Designing a minibinder against RuvC

An arginine stands out from a helix of the crossover junction endodeoxyribonuclease RuvC, a charged landmark among alanines, leucines and glutamates. The target here is the RuvC of a Patescibacteria group bacterium, and the binder is a 64-residue minibinder that lays two helices across this site.

Target sequence: MFQQMQNKRQPTRSSFAKQKLSGHVQNRSIAIDPGYDRMGAAVFEGSTLIHSECFEPPKGGFAERLRAIHERVAALITEYSPSSLALETLFFSKNQTTAIKVAEARGVIELAAAEASIPVVEYSPQAVKTAVTGSGNADKEGVKKMAMLLLKLPEKKRLDDEYDAIALGVAHTASYKSTPL

Starting binder: MSDSESDEEEFIEALLKQAEERADELGIENEKDREIYLRYVRRFLTAFGRGFFEELEEERRRRQ

Predicted starting complex, target first:
């Protein structure tokens, strides 16, 4: 069924041109740090952090928690209209239960991105460390401190999951370009 | 093919079966959405299962 109906072709090329200029100026991305109990999220416009949070799904069976994760990511995408989503690459761990749960959380996050037609880009932990600190061997505290310095974040209480998402977002904004021009 | 390779395949298959059951539990019935969800999950569980068995073999060598 290849009927591309007369879709809403933008009624004008000027509407399209305005969107291209707006897309260039409003280059937004979202970085997600999926965890079992909590999910970190950070939204960037260009290299500026415009939102970050740590989302804790409501109590319930694992399927209900996964639905809550999907729903929250979809809501963030609706609110901020990012053009890309960043995730960290696979970790192997002796903790089978945690690793499997993180994989399933990534599945619903990938689904939310696909539903919104935005690409998912993966970053290794070393790529994140290198982008934030210049060294792939930095420890977590060094990465956190450098991210706060680069973004001029005020010192305040944030959960580690939120900082992890922020650091991932720094890496993504440093290396990913979706600018139409 | 050794017995440990067969055990690895059975372990991975069991993980993949659990992922299919989770998709059902989540109510992901649309085949396009189901494939999107399962594509990453299957890739991860396969890599995880292989890494798990590599770690087990390393521990057995250390105990000798």
């Amino acid at each position: 069924m290849f009927q591309q109906m007369q879709n809403k072709r933008q009624p004008t090329r000027s509407s399209f041109a305005k969107q291209k200029l707006s897309g260039h100026v409003q280059n937004r991305s979202i970085a997600i740090d999926p965890g079992y109990d909590r999910m970190g999220a950070a939204v960037f416009e260009g290299s500026t952090l415009i939102h970050s949070e740590c989302f804790e799904p409501p109590k319930g069976g694992f399927a209900e928690r996964l639905r809550a994760i999907h729903e929250r990511v979809a809501a963030l995408i609706t609110e901020y209209s990012p053009s890309s989503l960043a995730l960290e690459t696979l970790f192997f761990s002796k903790n089978q239960t945690t690793a499997i749960k993180v994989a399933e959380a990534r599945g619903v996050i990938e689904l939310a991105a696909a539903e919104a037609s935005i690409p998912v880009v993966e970053y290794s932990p070393q790529a994140v460390k290198t982008a934030v600190t210049g060294s792939g061997n930095a420890d977590k505290e060094g990465v956190k401190k450098m991210a706060m310095l680069l973004l001029k974040l005020p010192e305040k209480k944030r959960l580690d999951d939120e900082y992890d998402a922020i650091a991932l977002g720094v890496a993504h904004t440093a290396s990913y370009k979706s600018t139409p021009l | 093919m050794s017995d440990s390779e067969s055990d690895e395949e059975e372990f991975i298959e069991a993980l993949l079966k659990q992922a299919e059951e989770r998709a059902d539990e989540l109510g992901i019935e649309n085949e396009k959405d189901r494939e999107i969800y399962l594509r990453y999950v299957r890739r991860f569980l396969t890599a995880f299962g292989r890494g798990f068995f590599e770690e087990l073999e390393e521990e057995r060598r250390r105990r000798q």

Every structure and outcome below is a prediction, and none rests on a binding measurement. Mutations are always in the binder, and each mutant is compared with the baseline, the best design up to that point.

1. What does Y40->A, in the binder's second helix, do to the design? The mutant is superior by the score and becomes the baseline. The tyrosine lies against the target's L90, R106 and E110 and hydrogen-bonds to R106, whereas alanine reaches only E110. Elsewhere, the binder's Y37 gains a hydrogen bond to the target's E104 and its R22 meets the target's A63, although its E55 slips off the target's K94. Removing a bulky ring may let the helix settle more comfortably, which would outweigh the contacts given up.

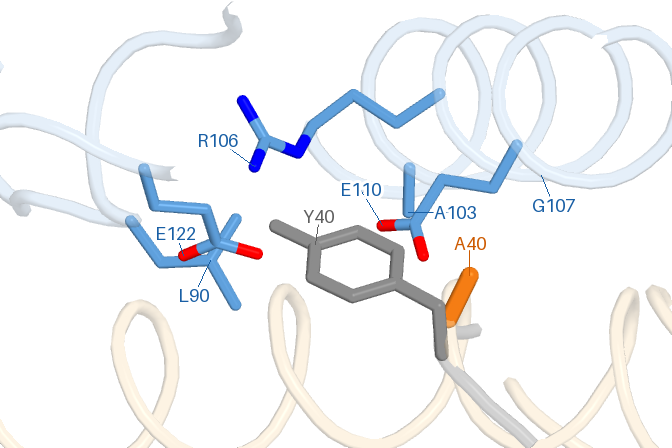
Y40->A near the target's L90, R106 and E110, with the old side chain in gray, the new one in orange and target residues in blue. In every panel, a dashed line is a polar contact in that particular model; the discussion ignores those that don't recur across predictions.

2. How does D33->K, a charge reversal early in the second helix, fare? By the score it is superior, and the lysine is carried forward. The aspartate touches the target's L111 but puts a negative charge close to the target's E115. Lysine keeps the L111 contact and forms a salt bridge with E115. Turning a repulsion into an attraction is the likely source of the gain.

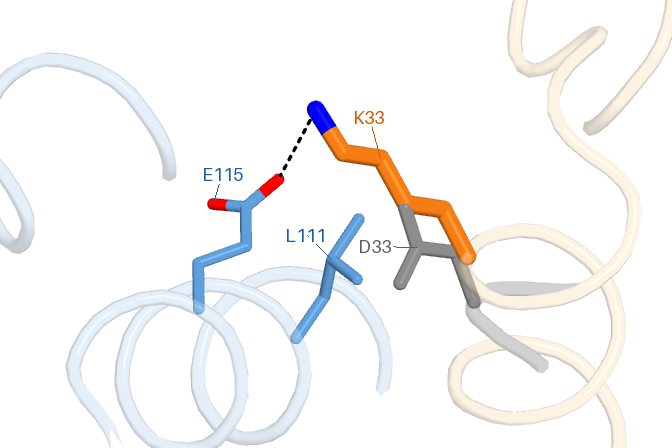
D33->K with the target's L111 and E115.

3. What comes of F11->N in the first helix? The score is about level, so the baseline stays. Phenylalanine rests against the target's Q96, and asparagine hydrogen-bonds to it instead. A glutamine offers both a surface to lean on and an amide to pair with, and in this design the two options seem to be worth about the same.

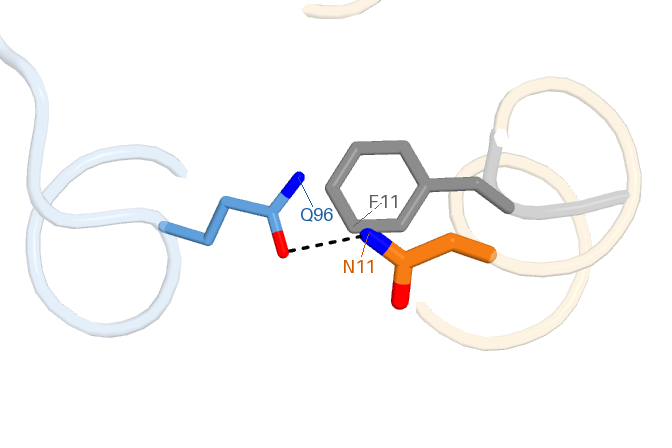
F11->N with the target's Q96.

4. What happens with L15->A + Q18->H + E55->Y, spread over both helices? The mutant roughly ties with the baseline and is set aside. Alanine still touches the target's I100, and histidine, like the glutamine before it, only grazes the target's I100 and E104. Tyrosine keeps the glutamate's contact with the target's F92 and adds K94. The binder's F11 and F52 also pick up contacts, but its Y37 loses hold of the target's E104. Gains and losses may cancel, or each may simply be small.

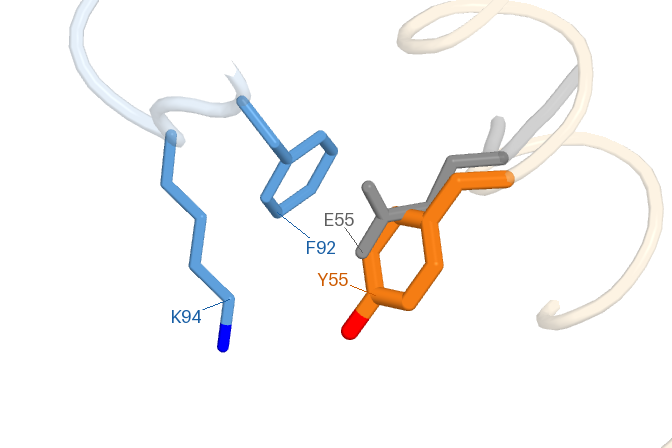
E55->Y with the target's F92 and K94.

5. What is the effect of V41->W, midway along the second helix? It is far inferior by the score and is dropped. Valine sits against the target's A103 and E104, directly facing the target helix. With tryptophan, the binder can no longer be placed reliably, so there are no new contacts to inspect. The probable cause is crowding, since closely paired helices leave little room for so large a ring.

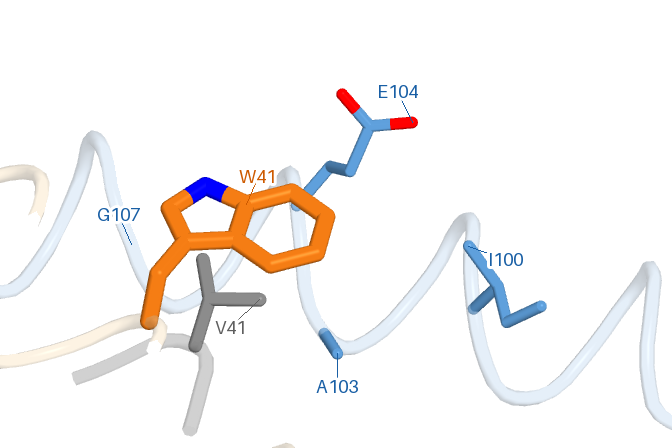
V41->W with the target's I100, A103, E104 and G107.

6. Where does F11->L + R22->N + F44->K + E55->Q lead? The score is far inferior, and the baseline stands. No trustworthy bound arrangement emerges, so only the old contacts offer clues. The binder's R22 lies along the target's F62, A63 and L66 and forms a salt bridge with E104, which a short, neutral asparagine cannot do. Its F44 covers the target's L90, V102, A103 and R106, so lysine could bring one positive charge up against another. Its F11 and E55 touch the target's Q96 and F92, respectively. Positions 22 and 44 are plausible suspects, but the four mutations cannot be separated.

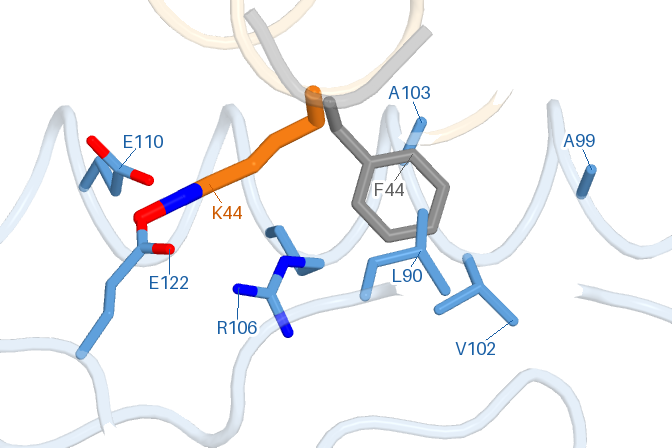
F44->K with target residues including L90, V102, A103 and R106.

7. How does F44->Y, which adds a hydroxyl in the second helix, compare? It makes no real difference to the score, and phenylalanine stays. The ring remains against the target's V102, A103 and R106 while exchanging L90 for F91. The hydroxyl forms no hydrogen bond with the target, so the two aromatics appear to do much the same job.

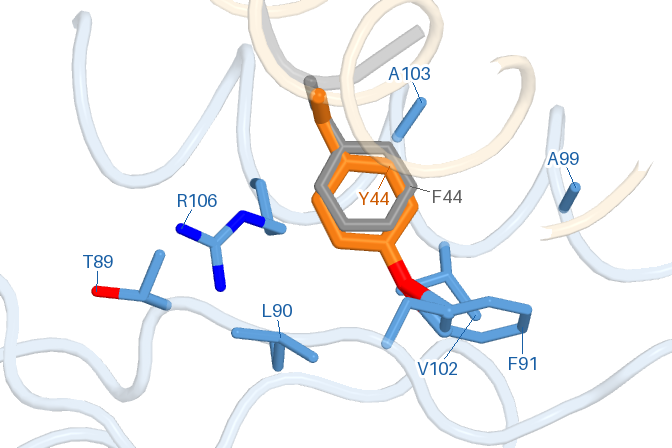
F44->Y with target residues including L90, F91, V102, A103 and R106.

8. What about L15->M + I28->L + Y37->F + G51->Q, which involves both helices and the loop between them? This mutant is superior by the score, and all four mutations enter the baseline. Methionine keeps the contact with the target's I100, and the loop residue still just brushes the target's L111. Phenylalanine loses the tyrosine's hydrogen bond to the target's E104 but stays against E104, G107 and V108, where the glycine's lack of a side chain leaves room for a ring. Glutamine lies against the target's F92, which the binder's G51 scarcely reached, and it should also favor a helix more than glycine does. Meanwhile the binder's F52 finds the target's K94, and its E25 leaves the target's A63. No one mutation can claim the gain, but the design evidently tolerates losing that hydrogen bond.

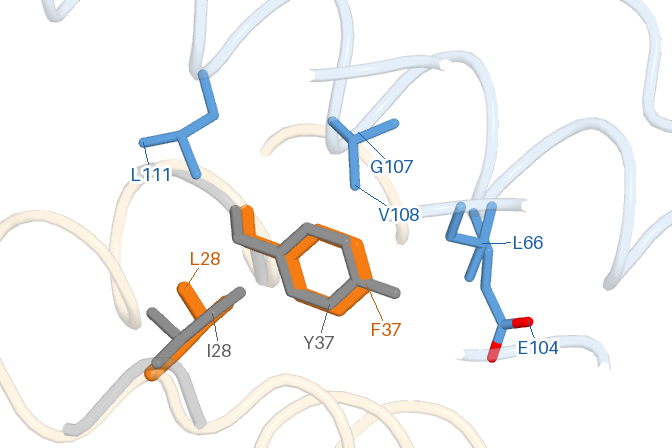
Y37->F and I28->L with the target's L66, E104, G107, V108 and L111.

9. How does the first helix respond to A19->R + R22->Y + E25->D? The result is far inferior by the score and is discarded. The model finds no dependable way to seat this binder. In the baseline, A19 only skims the target's E104, R22 forms the salt bridge with it, and E25 makes a backbone hydrogen bond with the target's R67. Tyrosine cannot supply the salt bridge, the shorter aspartate may disturb the hydrogen bond, and the new arginine may lack room. As in mutant 6, a large drop accompanies the loss of R22, though other mutations again share the suspicion.

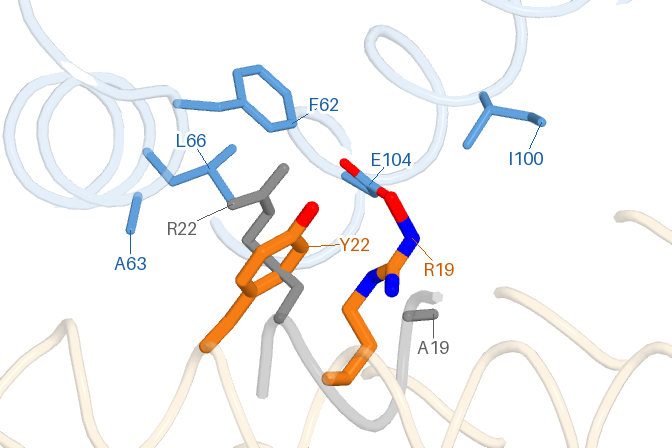
R22->Y and A19->R with the target's F62, A63, L66, I100 and E104.

10. What follows from V41->Y + L45->I + Q51->F, all in the second helix? By the score it is far inferior, and none of the three is kept. Tyrosine still meets the target's A103 and E104, isoleucine holds I100 but loses A103, and phenylalanine takes over the contact with F92. The binder's F48 and F52 even gain the target's Q96, so the contacts alone do not explain a fall this large. A second poor result with a big ring at position 41 does fit the idea that space there is tight.

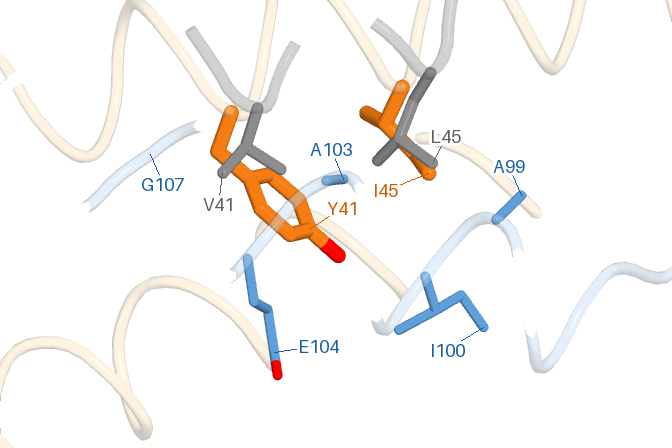
V41->Y and L45->I with the target's A99, I100, A103, E104 and G107.

11. How does E10->A + L26->I + F44->D, again spanning both helices, turn out? It proves superior by the score and becomes the baseline. Position 10 has no lasting contact with the target either way. Isoleucine keeps the target's A63 and L66 and adds R67. Aspartate gives up the ring's contacts with the target's F91 and V102, stays beside A103, and forms a salt bridge with R106. The binder's M15 and F48 also gain the target's Q96 and its L28 settles against the target's L111, while its F52 leaves the target's K94. Pairing the arginine with an opposite charge is an appealing explanation, but the credit belongs to the set.

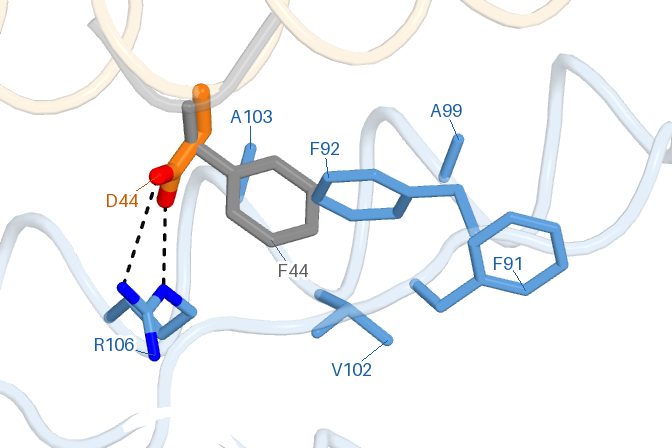
F44->D with target residues including F91, V102, A103 and R106.

12. What does E35->A + L45->Y + E54->A in the second helix bring? The mutant is inferior by the score and is not retained. Positions 35 and 54 make no consistent contact with the target before or after. Tyrosine keeps the leucine's contacts with the target's I100 and A103 and adds a hydrogen bond to E104. However, the binder's V41 loses the target's A103, and its M15 loses the target's Q96. The larger ring may nudge its neighbors out of place, although removing the two glutamates could also matter.

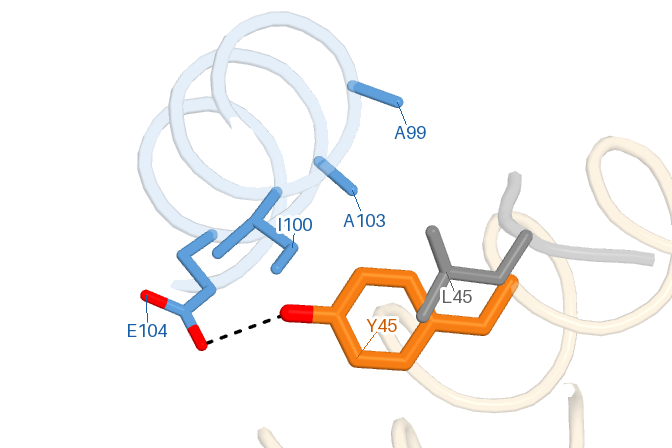
L45->Y with the target's A99, I100, A103 and E104.

13. What is the result of F52->Y, late in the second helix? The score is essentially unchanged, and so is the baseline. Neither ring stays in touch with the target in this design, which probably leaves the extra hydroxyl with little to affect.

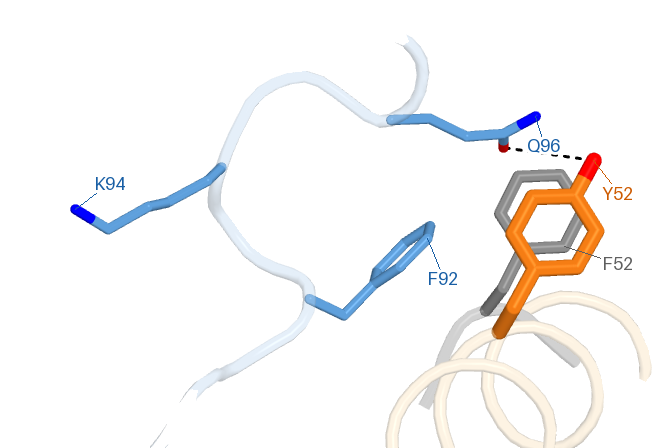
F52->Y with the target's F92, K94 and Q96.

14. How does F11->N in the first helix fare on the present baseline? It is inferior by the score, so phenylalanine remains. Just as in mutant 3, where the outcome was level, a ring resting on the target's Q96 gives way to a hydrogen bond. That local exchange cannot explain the difference. The binder has since changed, including at nearby positions 10 and 15, so the value of the ring seems to depend on its surroundings.

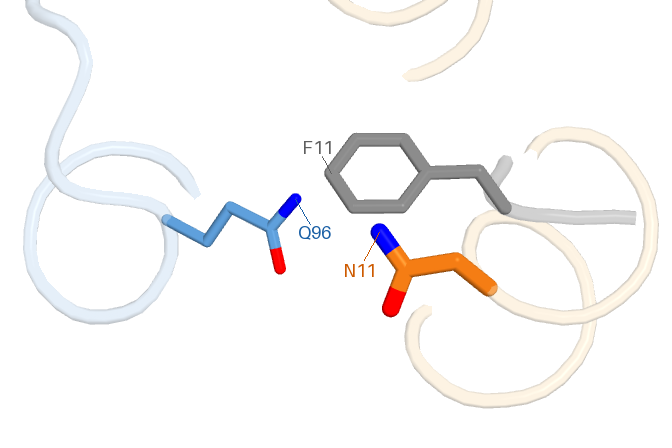
F11->N with the target's Q96.

15. What do F11->Y + D44->Q + E55->V do together across the two helices? They give an inferior score, and the baseline holds. Tyrosine makes only glancing contact with the target's Q96 and A99, and the binder's M15 and F48 lose Q96 as well. Glutamine still reaches the target's A103 and R106, but a neutral hydrogen bond replaces the salt bridge. Position 55 stays clear of the target. The binder's F48 and F52 gain the target's L90 and F92, respectively, apparently without making up the loss. Either the lost charge pair or the looser hold on Q96 could be responsible.

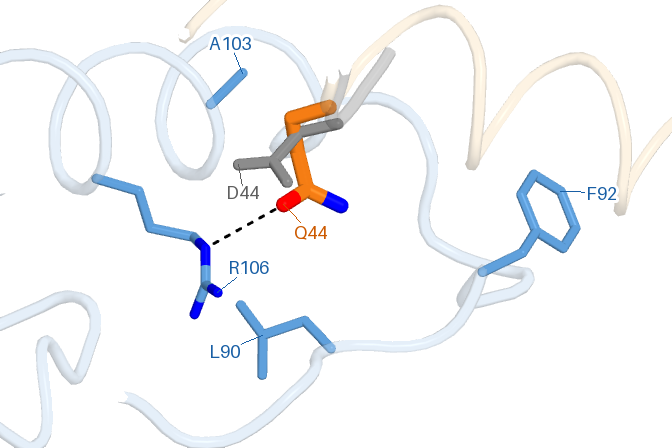
D44->Q with the target's L90, F92, A103 and R106.

The best design overall is mutant 11, which is far superior to the start by the score and has a confidently predicted interface. It carries E10->A + L15->M + L26->I + I28->L + D33->K + Y37->F + Y40->A + F44->D + G51->Q.

Final binder: MSDSESDEEAFIEAMLKQAEERADEIGLENEKKREIFLRAVRRDLTAFGRQFFEELEEERRRRQ

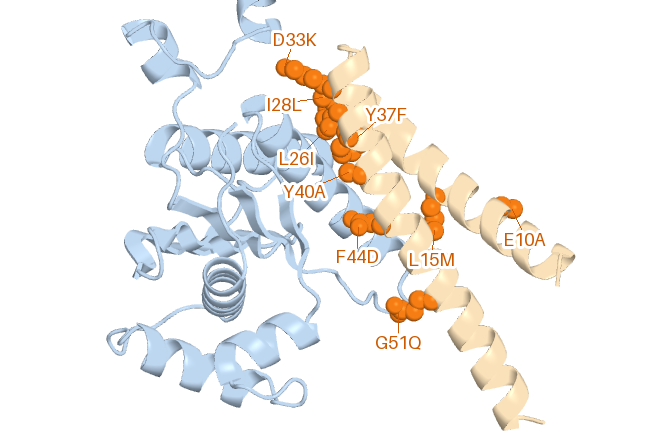
The final complex, with the target in pale blue, the binder in pale orange and the side chains that differ from the start as orange spheres.

The predictions favor a binder that answers this target's charges. Lysine at binder position 33 pairs with the target's E115, a gain seen in isolation. The best design also pairs its R22 with the target's E104, its D44 with R106, and its R43 with E110 and E122, though the worth of each is less certain.

Between these pairs, the predictions favor a close nonpolar fit. Where the second helix meets the target's A103 to E110 stretch, that means alanine at binder position 40 and valine at 41, flanked by F37 and L45. The binder's I26 covers the target's A63 and L66, and its L28 and I36 meet the target's L111. At the other end, its F11, M15 and F48 gather around the target's Q96, and its Q51 lies against the target's F92 and hydrogen-bonds to its backbone.

The predictions argue against an acid at binder position 33 and large rings at 40 or 41. More tentatively, they discourage replacing the binder's R22, F11 or L45, or putting lysine or glutamine at 44. An added hydrogen bond is no guarantee of progress here, where fit and matching charge appear to count for more.